# Nanobody substitutions against an Enterococcus YokE-like protein

A phenylalanine on one strand of the target, the YokE-like PH domain-containing protein from Enterococcus, marked the site where two loops of the starting nanobody met. All structures and outcomes described here were predicted by computation, and none was measured.

Target sequence: MGFILQHEELKNYLKERNLLFGSDKIVYAQLPAENYAWLSITTKSIVILQVDMFGRLVKEGELVLNAEQTAFRFMENTFASYNFIAKENEKNEEFFIFKISKRILGNKQHKRDLEDLKQLYIKK

Starting nanobody: QVQLVESGGGLVQPRGSLRLSCAASGFLFSLARMSWYRQAPGKEREMVSTISPSGSSTNYSDSVKGRFTISRDNAKNTVYLHMNSLKPEDTAVYYCNADGLSSNPWGQGTQVTVSS

Here is the predicted structure of the unmutated complex.
């Protein structure tokens, strides 16, 4: 476990990469096979920012999913976490499951952005 | 940094077979839709086949459908193209690539030559 990135640093990197769209909500997620990433979510896209074992961004390997063609659901996994499920409607039943803790120690903005995402419901 | 390394090309007779491999690194391979492209001399690069992140969905260009099979091994960060019933028209440099990468690197590719 390395140093936890702050939203300002994440937004600066996204801006540098031309992947910051103004209303981004940024949350930390666990992915299959014990991968970890920051997700920057807008109504148009989900940008996946992989982190290494020290919590640093894996530079220039960002993946971008088209959110306009993606159905999203939050499902309570445990008391402390949600599964955020993204399904690409036009690409025939591909699922992406992101495990998102309700809180991240050392990053208070994570919880705020997660609550905003839950209230807004990302719909198709 | 993203790296894509194609291999497995060669000189083969018509109706022969080849298996191409693409070793990938520097991104979350298991979340990326992967594609094979090819480029013959003097022609535009064209899509050959694509495979979904899980491997559950595949598509093929009309020119290769029924003869080529795309597959992937997420544990090895590798995508494959099994080519059967090869024709001289399949002669090209073959490349792999990932959809959704913010950078868009191409590897050196692997040459497939189908002689007559």

That phenylalanine, target F96, lay against binder L31 in CDR1 and binder P53 in CDR2, while CDR3 paired its backbone with target E62 and V64. Numbering runs sequentially along each chain, and residues belong to the binder unless assigned to the target. Each variant was compared with the baseline, the best design so far.

## G100N and S103T

In CDR3, G100 shared a backbone hydrogen bond with target V64, and S103 bonded to the backbone of target E60. With G100N and S103T, the variant underperformed badly in silico. The model could not place it reliably, and the loss could not be assigned to either substitution.

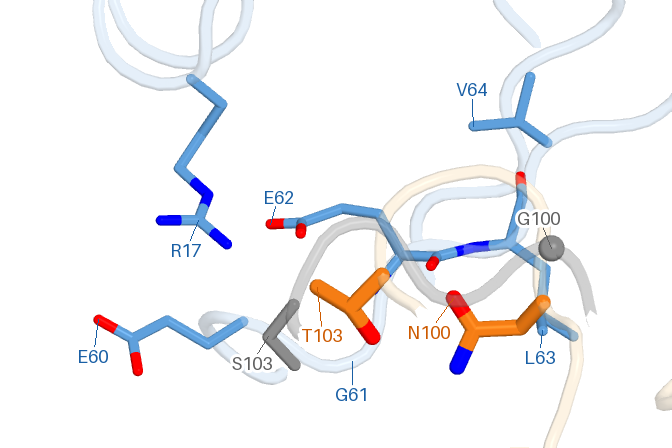
G100N and S103T are overlaid on the baseline pose near target R17, E60 and V64, with old side chains gray, new ones orange and target residues blue. Only one of the repeated predictions is pictured each time, with dashes for its possible hydrogen bonds; the discussion ignores those that don't recur across predictions.

## G100Y

G100Y changed only the glycine that paired with target V64. By the model, binding became far less likely. No dependable pose emerged, perhaps because the close approach of the two backbones left no room for a side chain.

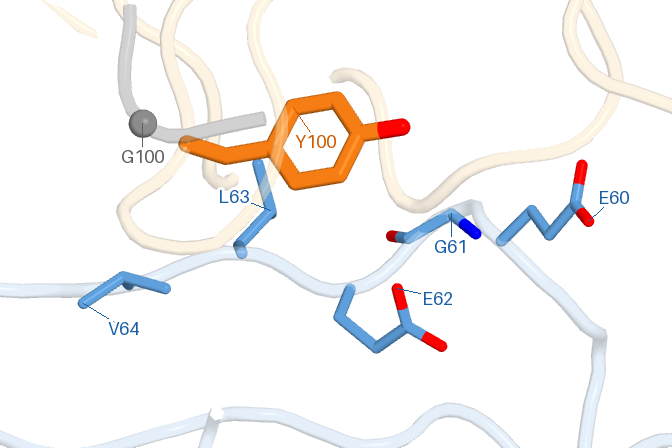
G100Y is overlaid on the baseline pose beside target E60 through V64.

## L31W

L31W replaced the CDR1 leucine that rested on target I48 and F96. This variant underperformed in silico. The tryptophan reached target L31, P32, F96 and F98 but left target I48, while S52 gained packing on target E94. The fused rings may have been too broad to sit well in this hydrophobic patch.

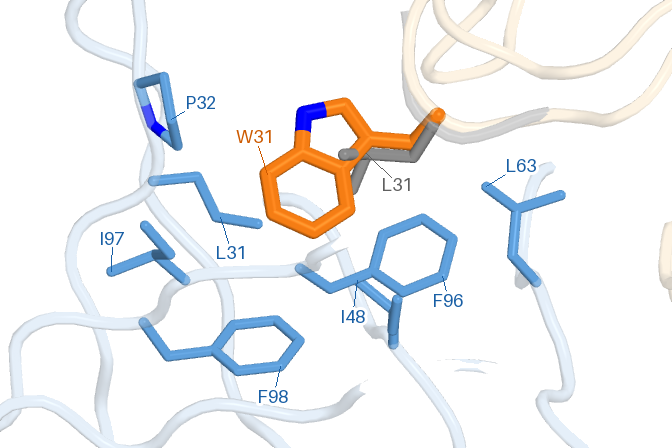
L31W is shown among target L31, P32, I48, F96 and F98.

## D99E

D99E lengthened an acidic CDR3 residue that only grazed target L63. The variant was about as likely to bind as the baseline, by the model, and was not kept. Glutamate stayed just as peripheral, which probably explained the lack of effect.

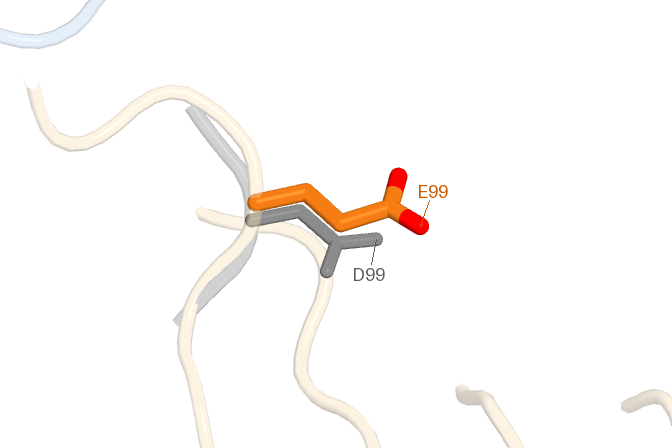
D99E is shown with no target residue near enough to draw.

## L28F and S54T

L28F altered a CDR1 leucine lying against target N35 and Q50, and S54T a CDR2 serine hydrogen-bonded to target E94. Together they underperformed in silico. Both positions kept their partners, with F28 adding target L31, A37 and I48 and T54 adding packing on target E94. These richer contacts did not explain the decline.

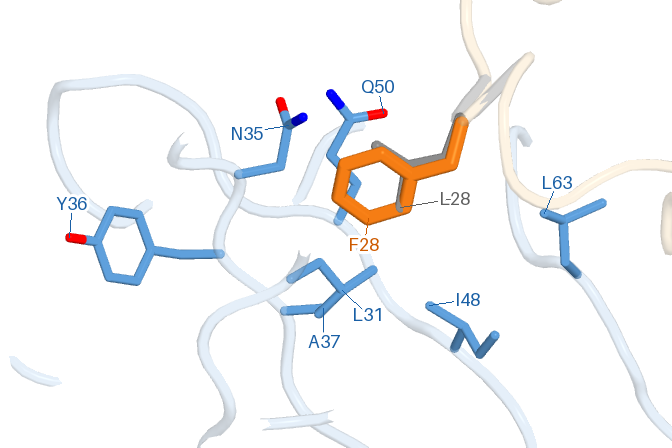
L28F is shown with target L31, N35, A37, I48 and Q50.

## A32S and S103T

A32S changed a CDR1 alanine in marginal contact with target L63, and S103T the serine bonded to the backbone of target E60. The model rated this variant less likely to bind. S32 remained marginal, and T103 merely brushed target R17 and E60. The lost hydrogen bond was a plausible cause, although neither substitution was tested alone.

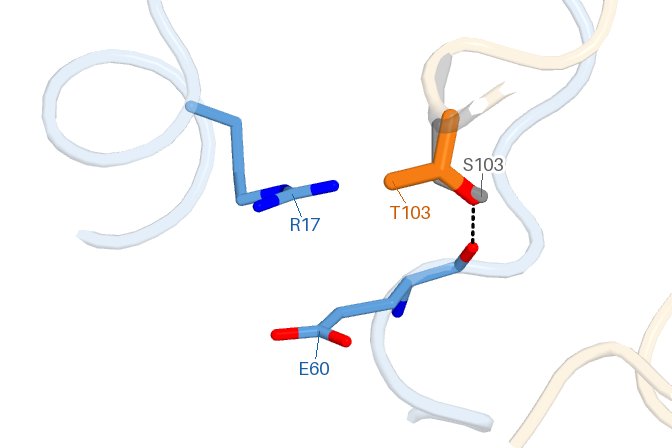
S103T is shown beside target R17 and E60.

## L101R

L101R put arginine in place of the CDR3 leucine that leaned on target L63. In silico, it underperformed by a wide margin. No reliable pose was found, suggesting that a long, charged side chain was a poor substitute for a compact hydrophobic one.

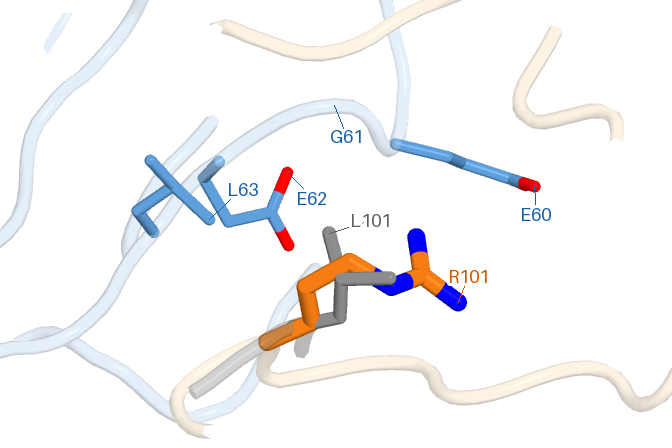
L101R is shown near target E60, G61, E62 and L63.

## L101K

L101K replaced the same leucine, the partner of target L63, with lysine. The variant was much less likely to bind, by the model. K101 hardly reached target E62 and L63. Although S52 gained packing on target E94, binder L31 lost target I48 and S103 lost its bond to target E60. Removing the leucine may therefore have shifted the wider interface.

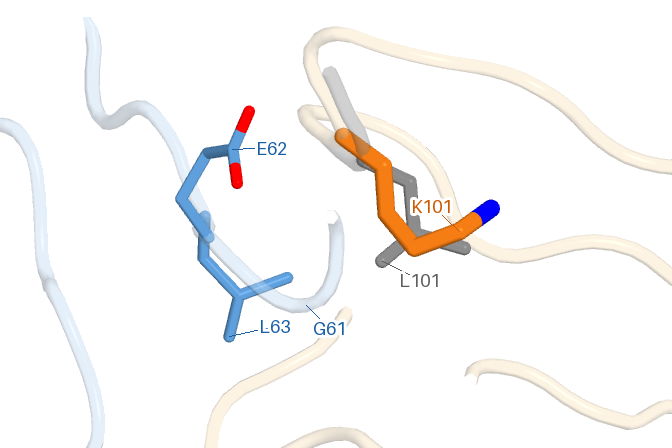
L101K is shown with target G61, E62 and L63.

## G26L

G26L added a side chain to a CDR1 glycine that skimmed target V58 and G61. The variant strongly underperformed in silico and had no trustworthy pose. Such faint contacts did not account for the loss, but the loop may have needed a backbone shape that favors glycine.

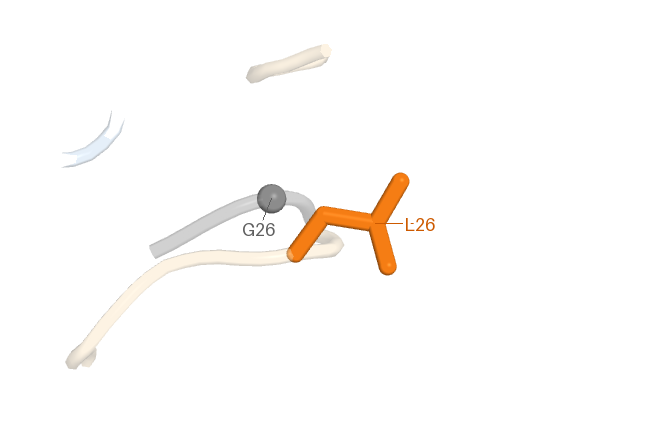
G26L is shown with no target residue within drawing range.

## L31E and R33L

L31E placed an acid where leucine had met target I48 and F96, and R33L removed a CDR1 arginine that scarcely touched target E88. By the model, the pair made binding far less likely. The complex could not be modelled with confidence. Burying a charge against hydrophobic residues was probably costly, though R33L may also have contributed.

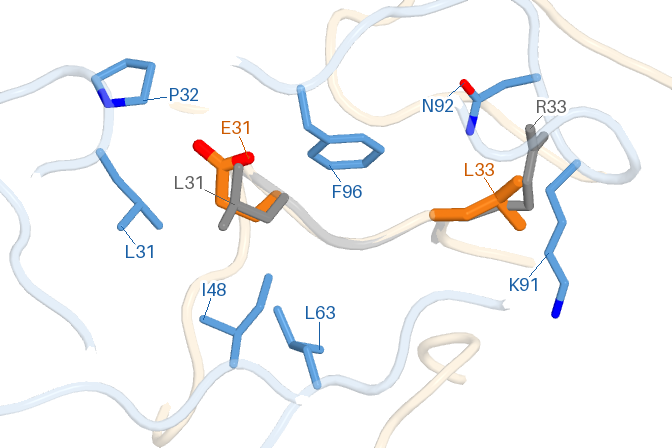
L31E and R33L are shown with target I48, K91, N92 and F96.

## L28T and S102H

L28T replaced the leucine against target N35 and Q50, and S102H a CDR3 serine hydrogen-bonded to target R17 and E62. This variant outperformed the starting design in silico and became the baseline, carrying both substitutions forward.

T28 met target L31 and hydrogen-bonded to target Q50 through both backbone and side chain. H102 kept the backbone pairing with target E62, lay against target R17 and L19, and bonded to the backbone of target R17. Elsewhere, binder L31 gained target F98 and A32 settled onto target L63. Combining packing with hydrogen bonding probably helped, but this comparison could not divide the credit.

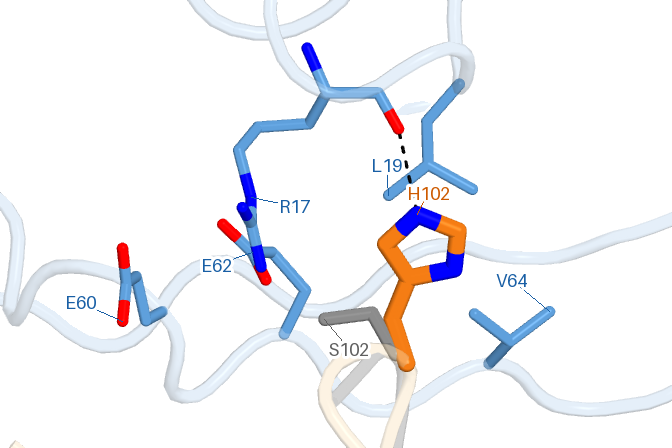
S102H is shown among target R17, L19, E62 and V64.

## A32V

A32V enlarged the alanine that now rested on target L63. Binding became less likely, by the model. Valine kept that contact and H102 gained packing on target E62, but binder L31 lost target I48. The branched side chain may have nudged its neighbor out of position.

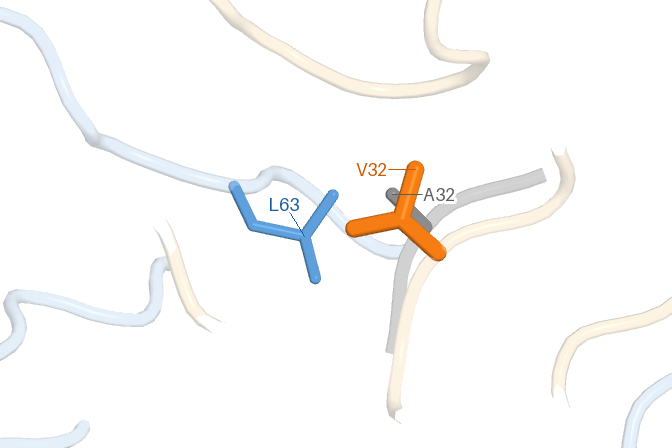
A32V is shown beside target L63.

## S30N and G100W

S30N changed a CDR1 serine at the fringe of target F96, and G100W the glycine paired with target V64. The variant underperformed severely in silico, with no dependable pose. Given the result for G100Y alone, tryptophan was the likelier cause, and the effect of S30N remained unknown.

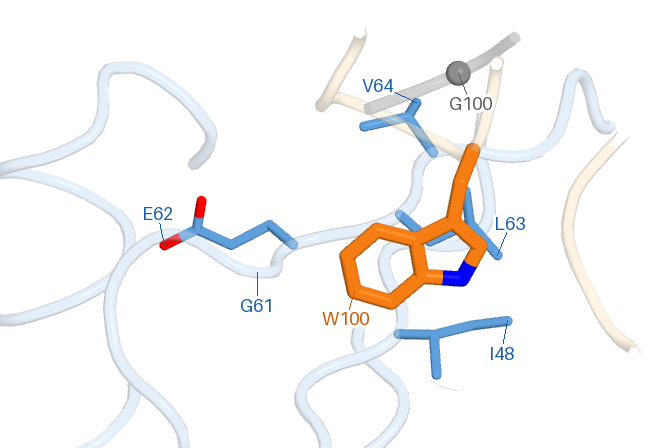
G100W is overlaid on the baseline pose near target I48, L63 and V64.

## T28N and P53Y

T28N replaced the threonine that engaged target L31 and Q50, and P53Y the proline lying on target E94 and F96. The combination was less likely to bind, by the model. N28 kept the backbone bond to target Q50 but lost the side-chain bond and the contact with target L31. Y53 retained the proline's partners and bonded to the backbone of target F95, while R33 came close to target K91. Either the losses at position 28 or repulsion between these positive charges could have contributed.

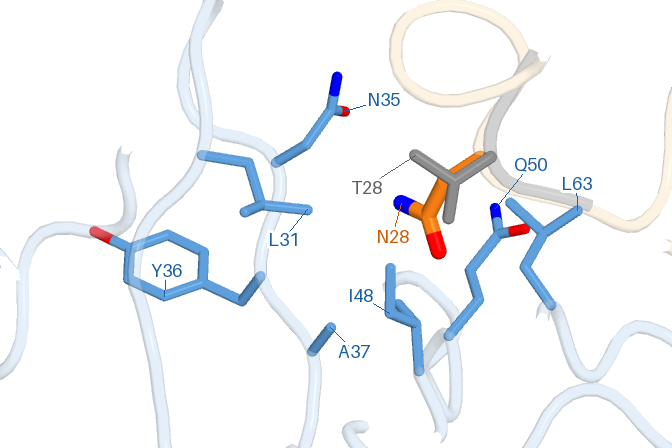
T28N is shown with target L31, N35 and Q50.

## H102S

H102S restored serine where histidine had engaged target R17, L19 and E62, leaving T28 in place. The reversion underperformed in silico. Serine hydrogen-bonded to target R17 and E62 but no longer packed against target R17 or L19. This isolated a benefit of histidine, probably arising from the packing of its ring.

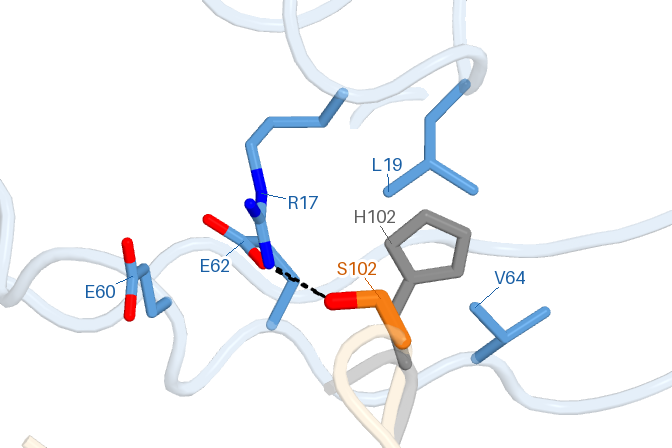
H102S is shown near target R17, L19 and E62.

## H102R

H102R exchanged the same histidine, set among target R17, L19 and E62, for arginine. The model judged the variant less likely to bind. Arginine bonded to the backbone of target R17 and touched target L19, E62 and V64, but the backbone pairing with target E62 disappeared. Fitting the longer side chain may have pulled CDR3 out of alignment.

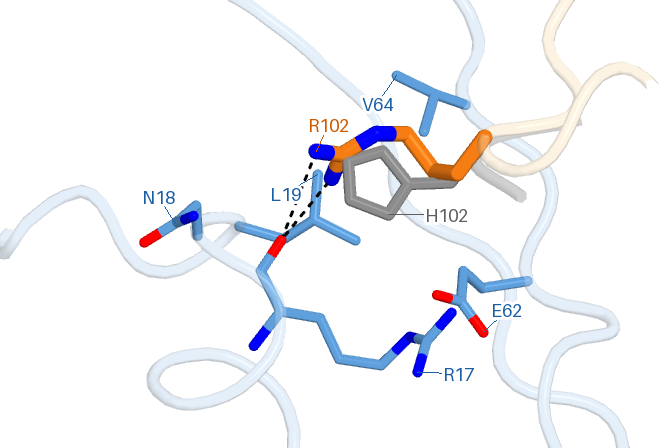
H102R is shown with target R17, L19, E62 and V64.

## L31Y

L31Y replaced the binder leucine that by now contacted target L31, I48, F96 and F98. The variant outperformed the baseline in silico, and the substitution was carried forward. Tyrosine kept those partners, added target P32 and hydrogen-bonded to the backbone of target I97, while H102 gained packing on target E62. Unlike tryptophan, it preserved contact with target I48, so a single ring with a polar tip appeared to suit the patch.

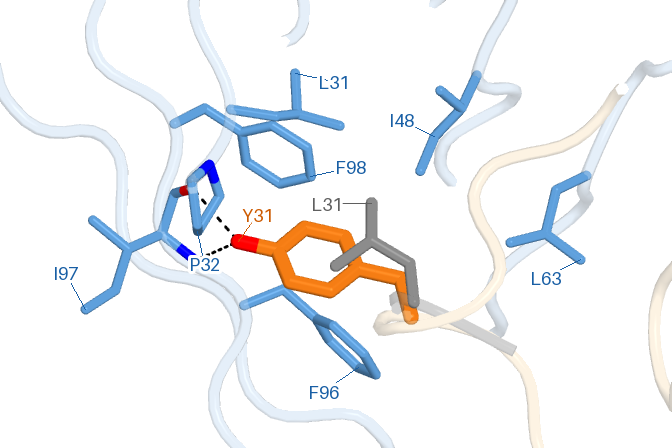
L31Y is shown among target L31, P32, I48, F96, I97 and F98.

## L101W

L101W enlarged the CDR3 leucine, which in this baseline lay against target G61. By the model, binding was far less likely, and leucine was retained. Tryptophan still touched target G61 and bonded to the backbone of target E60, while S103 gained a bond to target R17. These contacts did not explain the drop, though tryptophan, like arginine and lysine, may have been too long for the position.

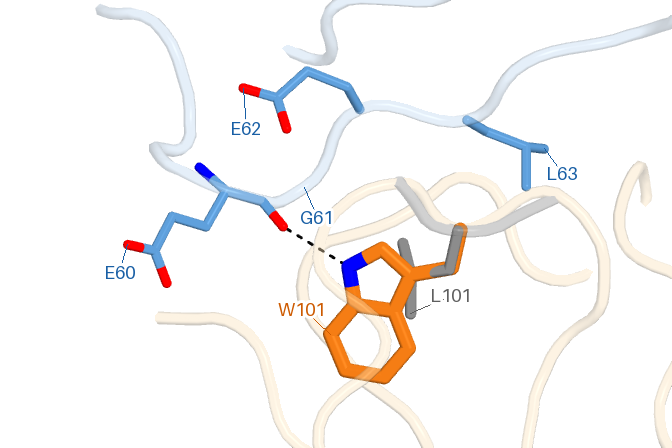
L101W is shown beside target E60, G61, E62 and L63.

## The design with L28T, L31Y and S102H

The best design overall carried L28T, L31Y and S102H. It far outperformed the starting nanobody in silico, and its interface was predicted with moderate confidence.

Final nanobody: QVQLVESGGGLVQPRGSLRLSCAASGFTFSYARMSWYRQAPGKEREMVSTISPSGSSTNYSDSVKGRFTISRDNAKNTVYLHMNSLKPEDTAVYYCNADGLHSNPWGQGTQVTVSS

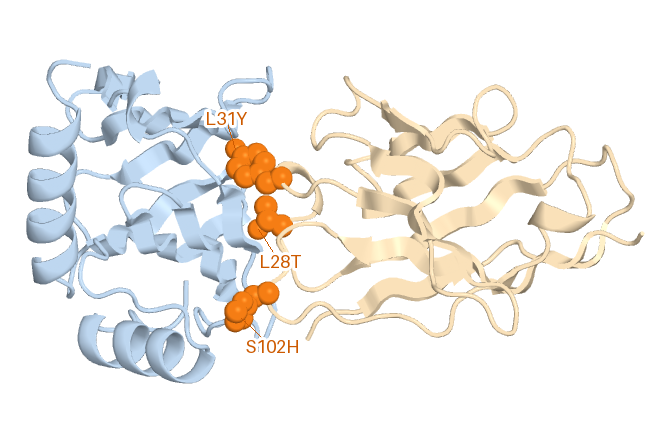
The final complex is shown with the target pale blue, the binder pale orange and the side chains changed by L28T, L31Y and S102H as orange spheres.

In CDR1, the predictions favored tyrosine at position 31, covering the hydrophobic patch around target I48 and F96 and bonding to the target backbone. Alanine was preferred at position 32. Threonine at position 28 supplied hydrogen bonds to target Q50, although its own benefit was never isolated. Polar contacts completed this side of the modelled interface: R33 formed a salt bridge with target E88 and bonded to target N92, and S52, S54 and S56 bonded to target E94.

In CDR3, the predictions favored backbone pairing with target E62 and V64, with glycine at position 100, leucine at 101 and histidine at 102 against target R17 and L19. Serine at 103 kept a bond to target E60 that threonine lacked. The model disfavored bulk in place of G26 or G100, positive charge or tryptophan at 101, arginine at 102, valine at 32 and tryptophan at 31. Larger side chains often added contacts without improving predicted binding, so the predictions favored close fit over size alone.